Minibinder variants against an IS110-family transposase

The target is a transposase of the IS116/IS110/IS902 family from Bacilli.

Target sequence: MKCFVGLDVSSTKLDVCIMLSDTTTPFTASLPNDLVGASEIKKQILELNDIYSFERIVIGMEATSLYSFNPAMFFHEDSDLKALKVEVMVEQPNKIKKYREAFEENKNDTLDAFYIADYFRIERFSPAFLK

Starting minibinder, 74 residues: SEEEKEIARLYNEVLKQGKEEAEMTASMGLKSRGEVMKSQLEALAEKIVEERLTEEEVVQEFYDMMMDYMRKRQ

Predicted structure:
């Protein structure tokens, strides 16, 4: 089982969707964009990994603003997530937007974290992002 | 001018992000790495003013810096 975490980042919020490779979504939330919210997401990843023993864990977000830097660095530098070989990915926003527009008629902010997770779940858009 | 206000906003936001990142990495036991990254973000803030960068250009520089950092750590 693989784990794909989609983060929709704003100045005040981390909207999260944790999606598994079978497309189930065991966790979704709107959390603060600070250490408390990032720590809650970390906790959920570790708890789900205790259940599924994930073969791959990706945390993905868009580079739409300056506000993605701190959460990206938190997840990238965290020692527990490093031990699980978590991959933090930051993608150019136009790529995820084009993906979403191909598959839906309506858009709203509550769904963006889901489409971000789904974008990374497909795995066909890497490795250009990781370079 | 409106351009000068935007440049000042971007300058201040980049400095704020660098300060917050340094505080976060210090709390994680990574203080020396946090200070290197803060120094790099301070340099970007100066570049915004000197080159009159737009928000799109600043976001691209931020993305490139973050990817270079994460690539070295992998």
């Amino acid at each position: 089982m693989k784990c794909f975490v989609g983060l929709d980042v704003s100045s005040t919020k981390l909207d999260v969707c944790i999606m598994l490779s079978d497309t189930t979504t065991p966790f979704t939330a709107s959390l603060p964009n600070d250490l408390v919210g990032a720590s809650e997401i970390k906790k959920q990843i570790l708890e789900l990994n205790d259940i599924y023993s994930f073969e791959r864990i990706v945390i993905g977000m868009e580079a739409t603003s300056l506000y993605s830097f701190n959460p990206a660095m938190f997840f990238h530098e965290d020692s527990d997530l490093k031990a699980l070989k978590v991959e933090v990915m930051v993608e150019q926003p136009n790529k995820i937007k084009k993906y979403r527009e191909a598959f839906e008629e309506n858009k709203n902010d509550t769904l963006d974290a889901f489409y971000i997770a789904d974008y990374f779940r497909i795995e066909r858009f890497s490795p250009a992002f990781l370079k | 001018s409106e351009e000068e206000k935007e440049i000042a906003r971007l300058y201040n936001e980049v400095l704020k992000q660098g300060k917050e990142e340094a505080e976060m990495t210090a709390s994680m036991g990574l203080k020396s790495r946090g200070e290197v990254m803060k120094s790099q973000l301070e340099a970007l803030a100066e570049k915004i003013v000197e080159e009159r960068l737009t928000e799109e250009e600043v976001v691209q520089e931020f993305y490139d810096m973050m990817m270079d950092y994460m690539r070295k750590r992998q």

Structures and outcomes alike are computed, not measured, with each effect judged by scoring a predicted interface.

With the starting design as the template, the first mutant carries M28Y and performs about the same in silico. Met28, on the binder's helix 1, lies against target Phe74, Glu77 and Asp78. The tyrosine mutant cannot be placed reliably, so its contacts offer no explanation, and the methionine stays.

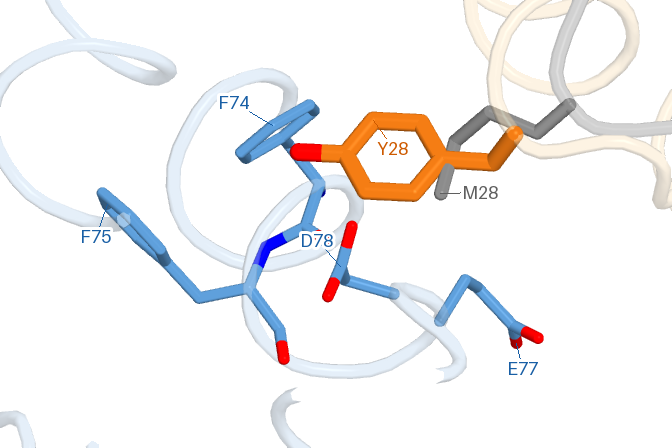
M28Y overlaid on the template's pose, with the old side chain gray, the new one orange and target Phe74, Phe75, Glu77 and Asp78 blue. In every panel, a dashed line is a polar contact in that particular model; some don't hold up in repeat predictions, and the text doesn't count them.

V14Y, also on helix 1, underperforms the template in silico. The binder's valine only grazes target Leu66. A tyrosine may be too bulky for this spot, but the mutant's pose is too uncertain to confirm that.

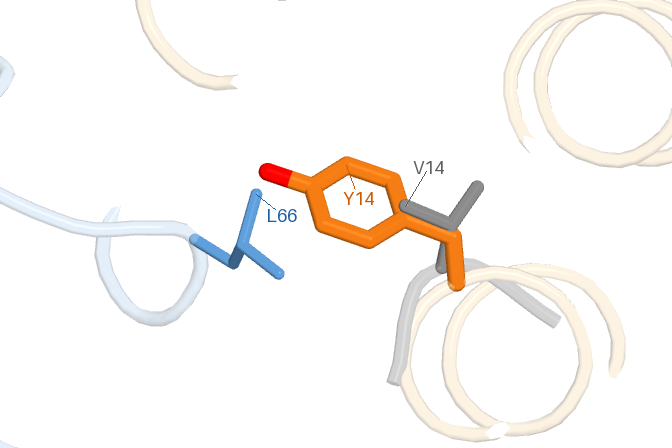
V14Y overlaid on the template's pose, with target Leu66.

On helix 3, M67L leaves predicted binding about unchanged. Binder Met67 rests on target Leu130, whereas the shorter, branched leucine just brushes target Ala128. The contact with this target loop appears to contribute little, and the mutation is not kept.

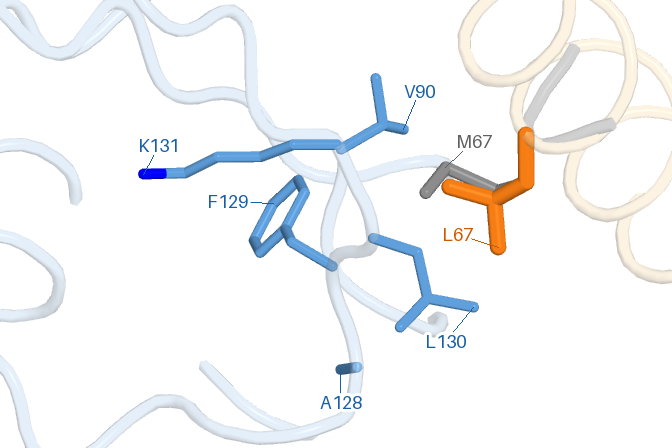
M67L with target Val90, Ala128, Phe129, Leu130 and Lys131.

The predicted effect of E21N, on helix 1, is positive. The binder's glutamate lies against target Phe69, while the asparagine hydrogen-bonds to target Asn70 and contacts Met73. A neutral amide probably suits this largely nonpolar patch better than a charge does. Binder Gln17 and Tyr63 lose touch with target Leu66 and Glu91, respectively, but the mutant still becomes the template.

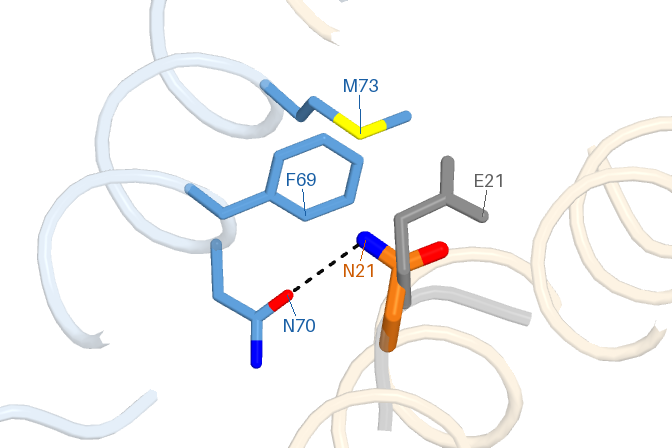
E21N with target Phe69, Asn70 and Met73.

F62M, on helix 3, is level with the new template by the score and is not adopted. Both side chains sit against target Leu66 and Phe69, which suggests that the position needs hydrophobic bulk more than an aromatic ring. A few contacts are exchanged near the binder's C-terminus, to no net effect.

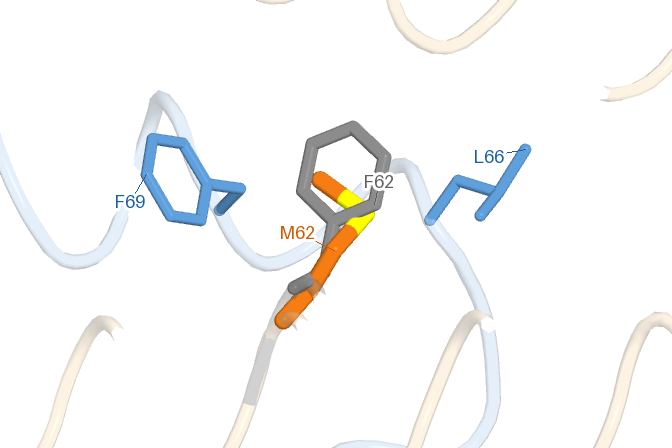
F62M with target Leu66 and Phe69.

With M28K, predicted binding is weaker. The lysine still meets target Phe74 and forms a salt bridge with Asp78, but gives up the methionine's contact with target Glu77. Target Asn70 also loses binder Asn21 and Met24 as partners, bonding to binder Glu20 instead. The new ion pair apparently cannot repay the cost of a charge beside an aromatic ring and the rearrangement around it.

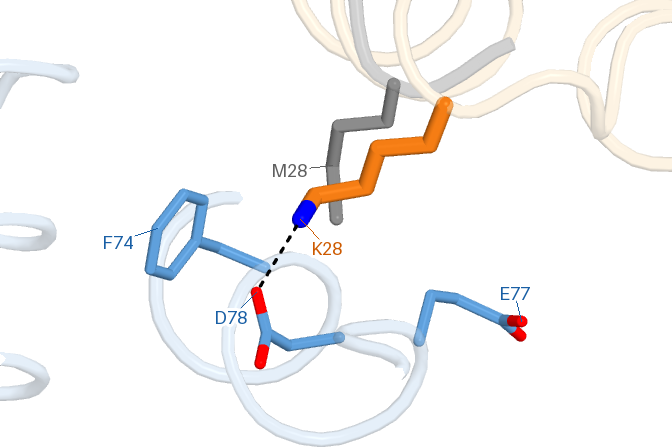
M28K with target Phe74, Glu77 and Asp78.

E13D, on helix 1, has a neutral predicted effect. The aspartate retains the glutamate's contact with target Leu66 and its hydrogen bond to Tyr67, though it no longer packs against that tyrosine. The extra methylene seems dispensable, and the template keeps Glu13.

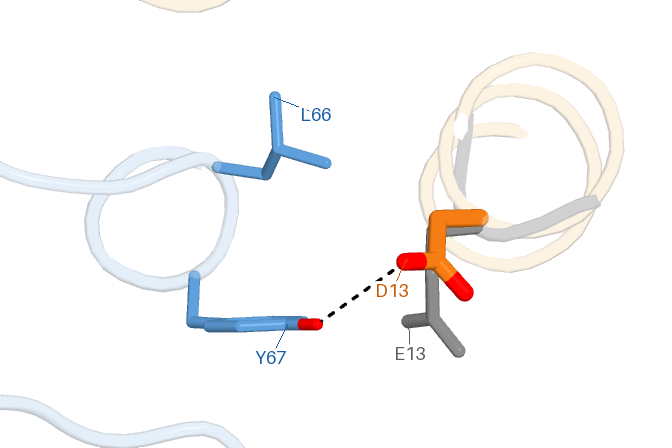
E13D with target Leu66 and Tyr67.

Y69V, on helix 3, is inferior by the score. Binder Tyr69 spans target Met73, His76 and Glu77 and hydrogen-bonds to the glutamate. With valine the binder shifts: the new side chain meets target Phe69, and binder Met24 leaves target Asn70, Met73 and Phe74. The tyrosine's reach and hydroxyl probably help hold the binder in register.

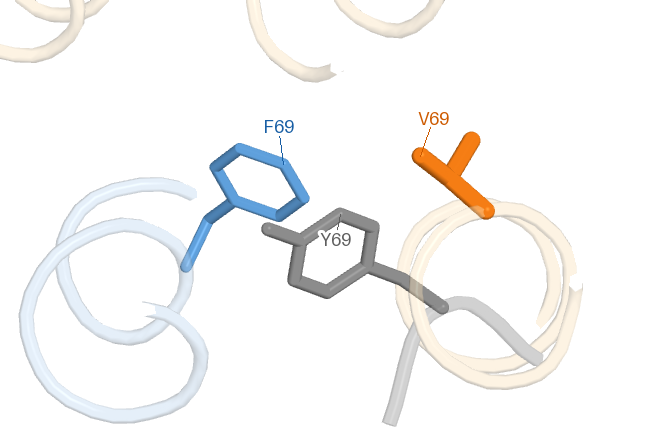
Y69V with target Phe69, the template binder overlaid on the new pose.

M66Y, a turn earlier on that helix, matches the template in silico. Binder Met66 contacts target Phe69, Ala72 and Val90. Tyrosine keeps these, adds target Met73 and hydrogen-bonds to the backbone of Ala72 and Met73. However, binder Tyr69 comes off target His76, and binder Met70 off target Ala72 and Val88. The gains and losses may cancel, and the methionine is retained.

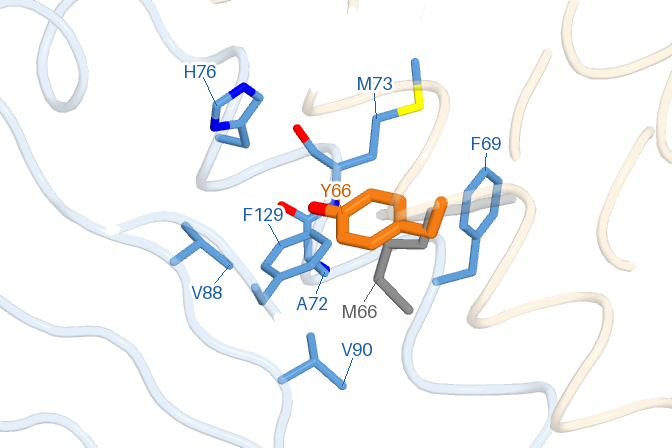
M66Y among target Phe69, Ala72, Met73, His76, Val88 and Val90.

T25F, on helix 1, outperforms the template in silico by a wide margin. The binder's threonine has no consistent partner on the target, whereas phenylalanine reaches target Met73 and Glu77. Binder Met66 and Met70 now close onto target Met73 too. The ring likely fills an empty space and completes a hydrophobic cluster around that methionine. This mutant becomes the template.

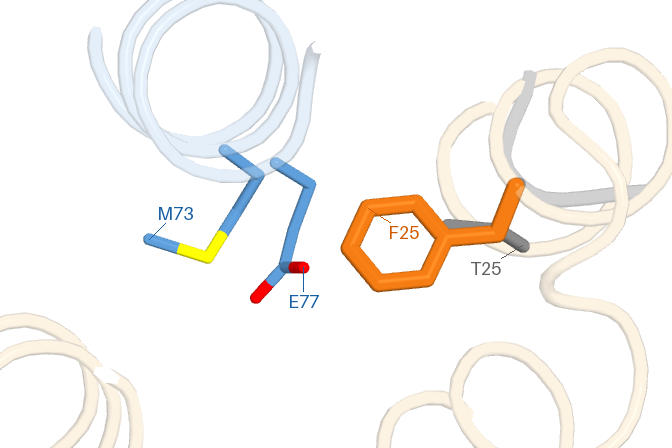
T25F with target Met73 and Glu77.

For Q17N, on helix 1, the predicted effect is negative. In the template, binder Gln17 leans on target Tyr67, while asparagine only skims target Leu66, Phe69 and Asn70. Both side chains end in an amide, so the shorter reach is the likely cause.

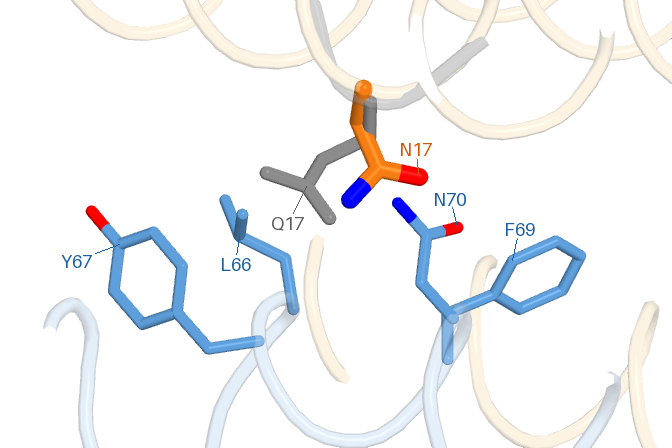
Q17N with target Leu66, Tyr67, Phe69 and Asn70.

V59I, on helix 3, makes no clear difference to predicted binding. The binder's valine touches target Ser65, and isoleucine extends to Thr64 as well. Extra nonpolar surface against these small, polar loop residues seems to earn little, so the valine stays.

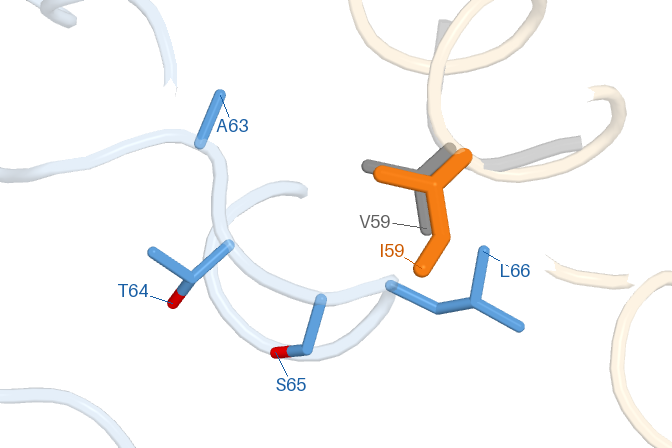
V59I with target Ala63, Thr64, Ser65 and Leu66.

The mutant combining M24I, M28Y and R73N is far inferior by the score, and the binder settles into a different pose. Binder residue 24 trades target Met73 and Phe74 for Ser11 and Tyr67. Binder Tyr28 leaves target Glu77 and Asp78 for a patch around Asn33, to which it hydrogen-bonds. Binder Asn73 scarcely reaches target His76, where the arginine rested, and binder Glu13 loses its hydrogen bond to target Tyr67. M28Y alone is neutral on the starting design, but that does not settle which mutation is responsible here.

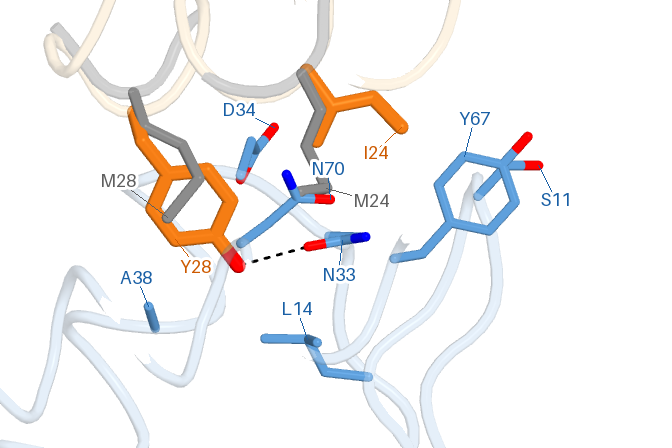
M28Y and M24I with target Ser11, Asn33, Asp34, Tyr67 and Asn70, the template binder overlaid on the new pose.

E20V, on helix 1, ties with the template in silico and is not carried forward. Glutamate and valine both make only glancing contact with target Asn70, which may be why such different side chains are interchangeable.

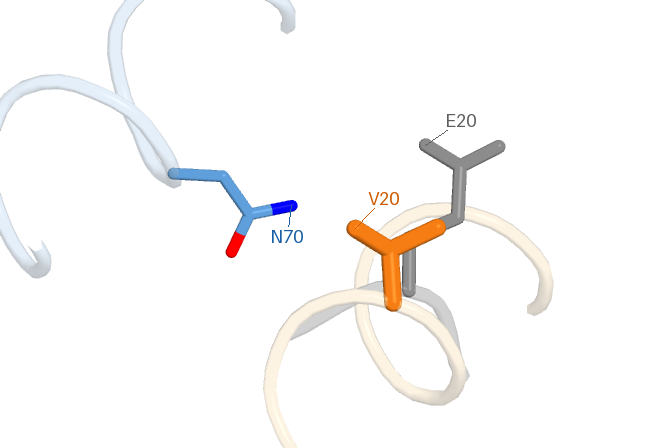
E20V with target Asn70.

Together, R33Q, M37L and R73H make predicted binding stronger. On helix 2, binder Arg33 forms a salt bridge with target Glu77 but also sits near the positive charge of target Lys82; glutamine gives up both. Binder Leu37 keeps the methionine's contact with target Phe69. In the binder's tail, residue 73 goes from resting on target His76 to making backbone hydrogen bonds with target His76 and Lys82. Reduced repulsion and the new bonds could both help, though no mutant separates them. All three mutations enter the template.

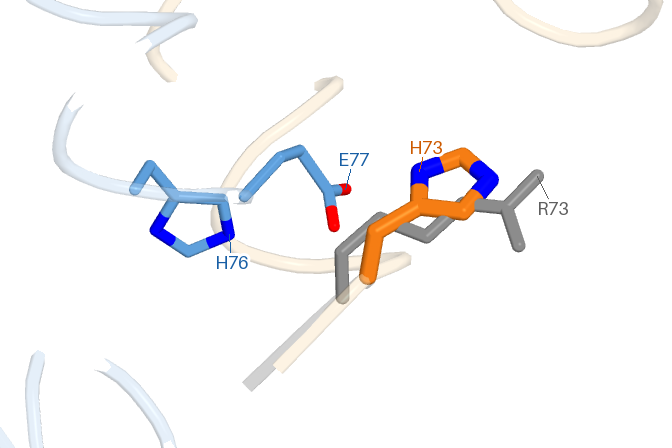
R73H with target His76 and Glu77.

Combining F25L, M67K and H73N has a strongly negative predicted effect. Binder Leu25 still contacts target Met73 but no longer reaches Glu77. Binder Lys67 has no stable contact, where the template's methionine lies on target Val90. Binder Asn73 loses the backbone hydrogen bonds to target His76 and Lys82, and the bond from binder Gln17 to target Asn70 also disappears. Every mutated site gives something up, so the loss cannot be assigned to any one of them.

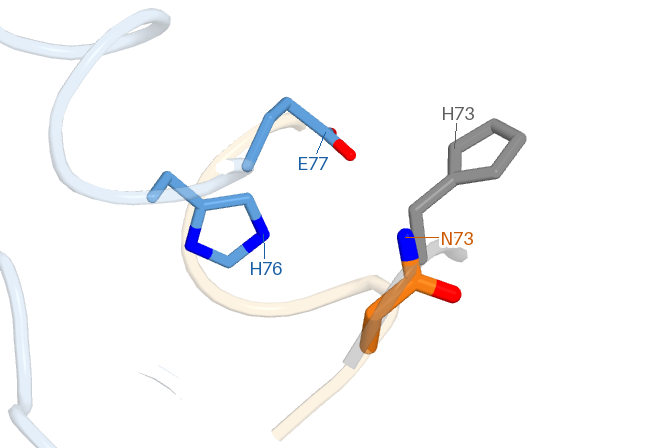
H73N with target His76 and Glu77.

M28D underperforms the template in silico by a large margin. The methionine's contacts with target Phe74, Glu77 and Asp78 vanish, and binder Met67 slips off target Val90. Aspartate is probably too short and polar to cover the ring, and is likely repelled by the two acidic residues. That would fit the smaller penalty for lysine and the apparent tolerance of uncharged tyrosine on its own.

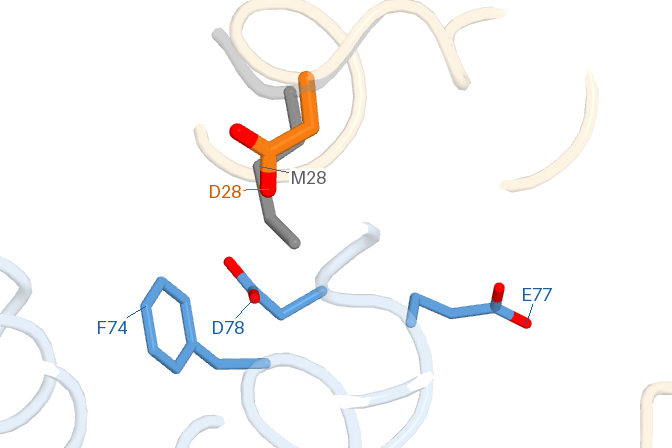
M28D with target Phe74, Glu77 and Asp78.

The best design overall carries E21N, T25F, R33Q, M37L and R73H. It is far superior to the starting design by the score, and its interface is predicted with confidence.

Final sequence: SEEEKEIARLYNEVLKQGKENAEMFASMGLKSQGEVLKSQLEALAEKIVEERLTEEEVVQEFYDMMMDYMRKHQ

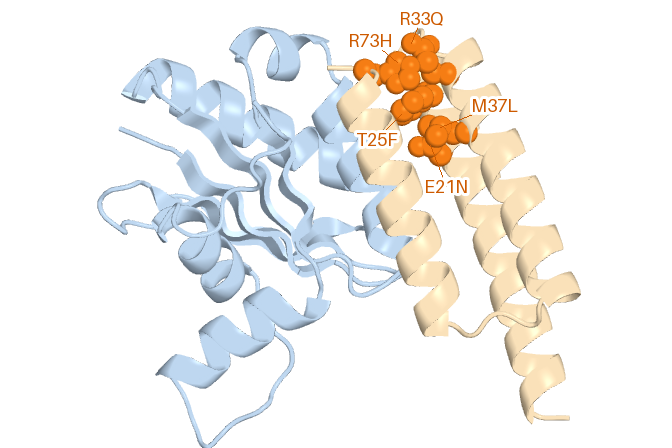
The final complex, with the target pale blue, the binder pale orange and the side chains that differ from the start as orange spheres.

The predictions favor a binder that covers the target's helical face from Leu66 to Glu77 with mostly hydrophobic side chains. The largest gain from a single mutation comes from phenylalanine at binder position 25, which joins binder Met24, Met66, Tyr69 and Met70 around target Met73. Binder position 69 favors tyrosine, which can also hydrogen-bond to target Glu77, and position 28 favors a long, uncharged side chain over target Phe74. Nonpolar residues at binder positions 37, 62 and 66 cover target Phe69, with methionine and an aromatic side chain doing about equally well at the latter two.

Among the binder's polar positions, the predictions prefer the reach of glutamine at 17 and a neutral asparagine at 21, although in the final model it is Gln17 that bonds to target Asn70. Either acidic residue serves at 13. Gln33, Leu37 and His73 are supported only as a set, while positions 20 and 59 are indifferent to the substitutions tried.

The changes to avoid in the binder are a charge at 28, especially a negative one, and shorter side chains at 17 and 69. Both combinations containing Asn73 also fare much worse, though its own share is unknown. An added salt bridge or hydrogen bond does not by itself improve predicted binding, so each should be weighed against the packing it displaces.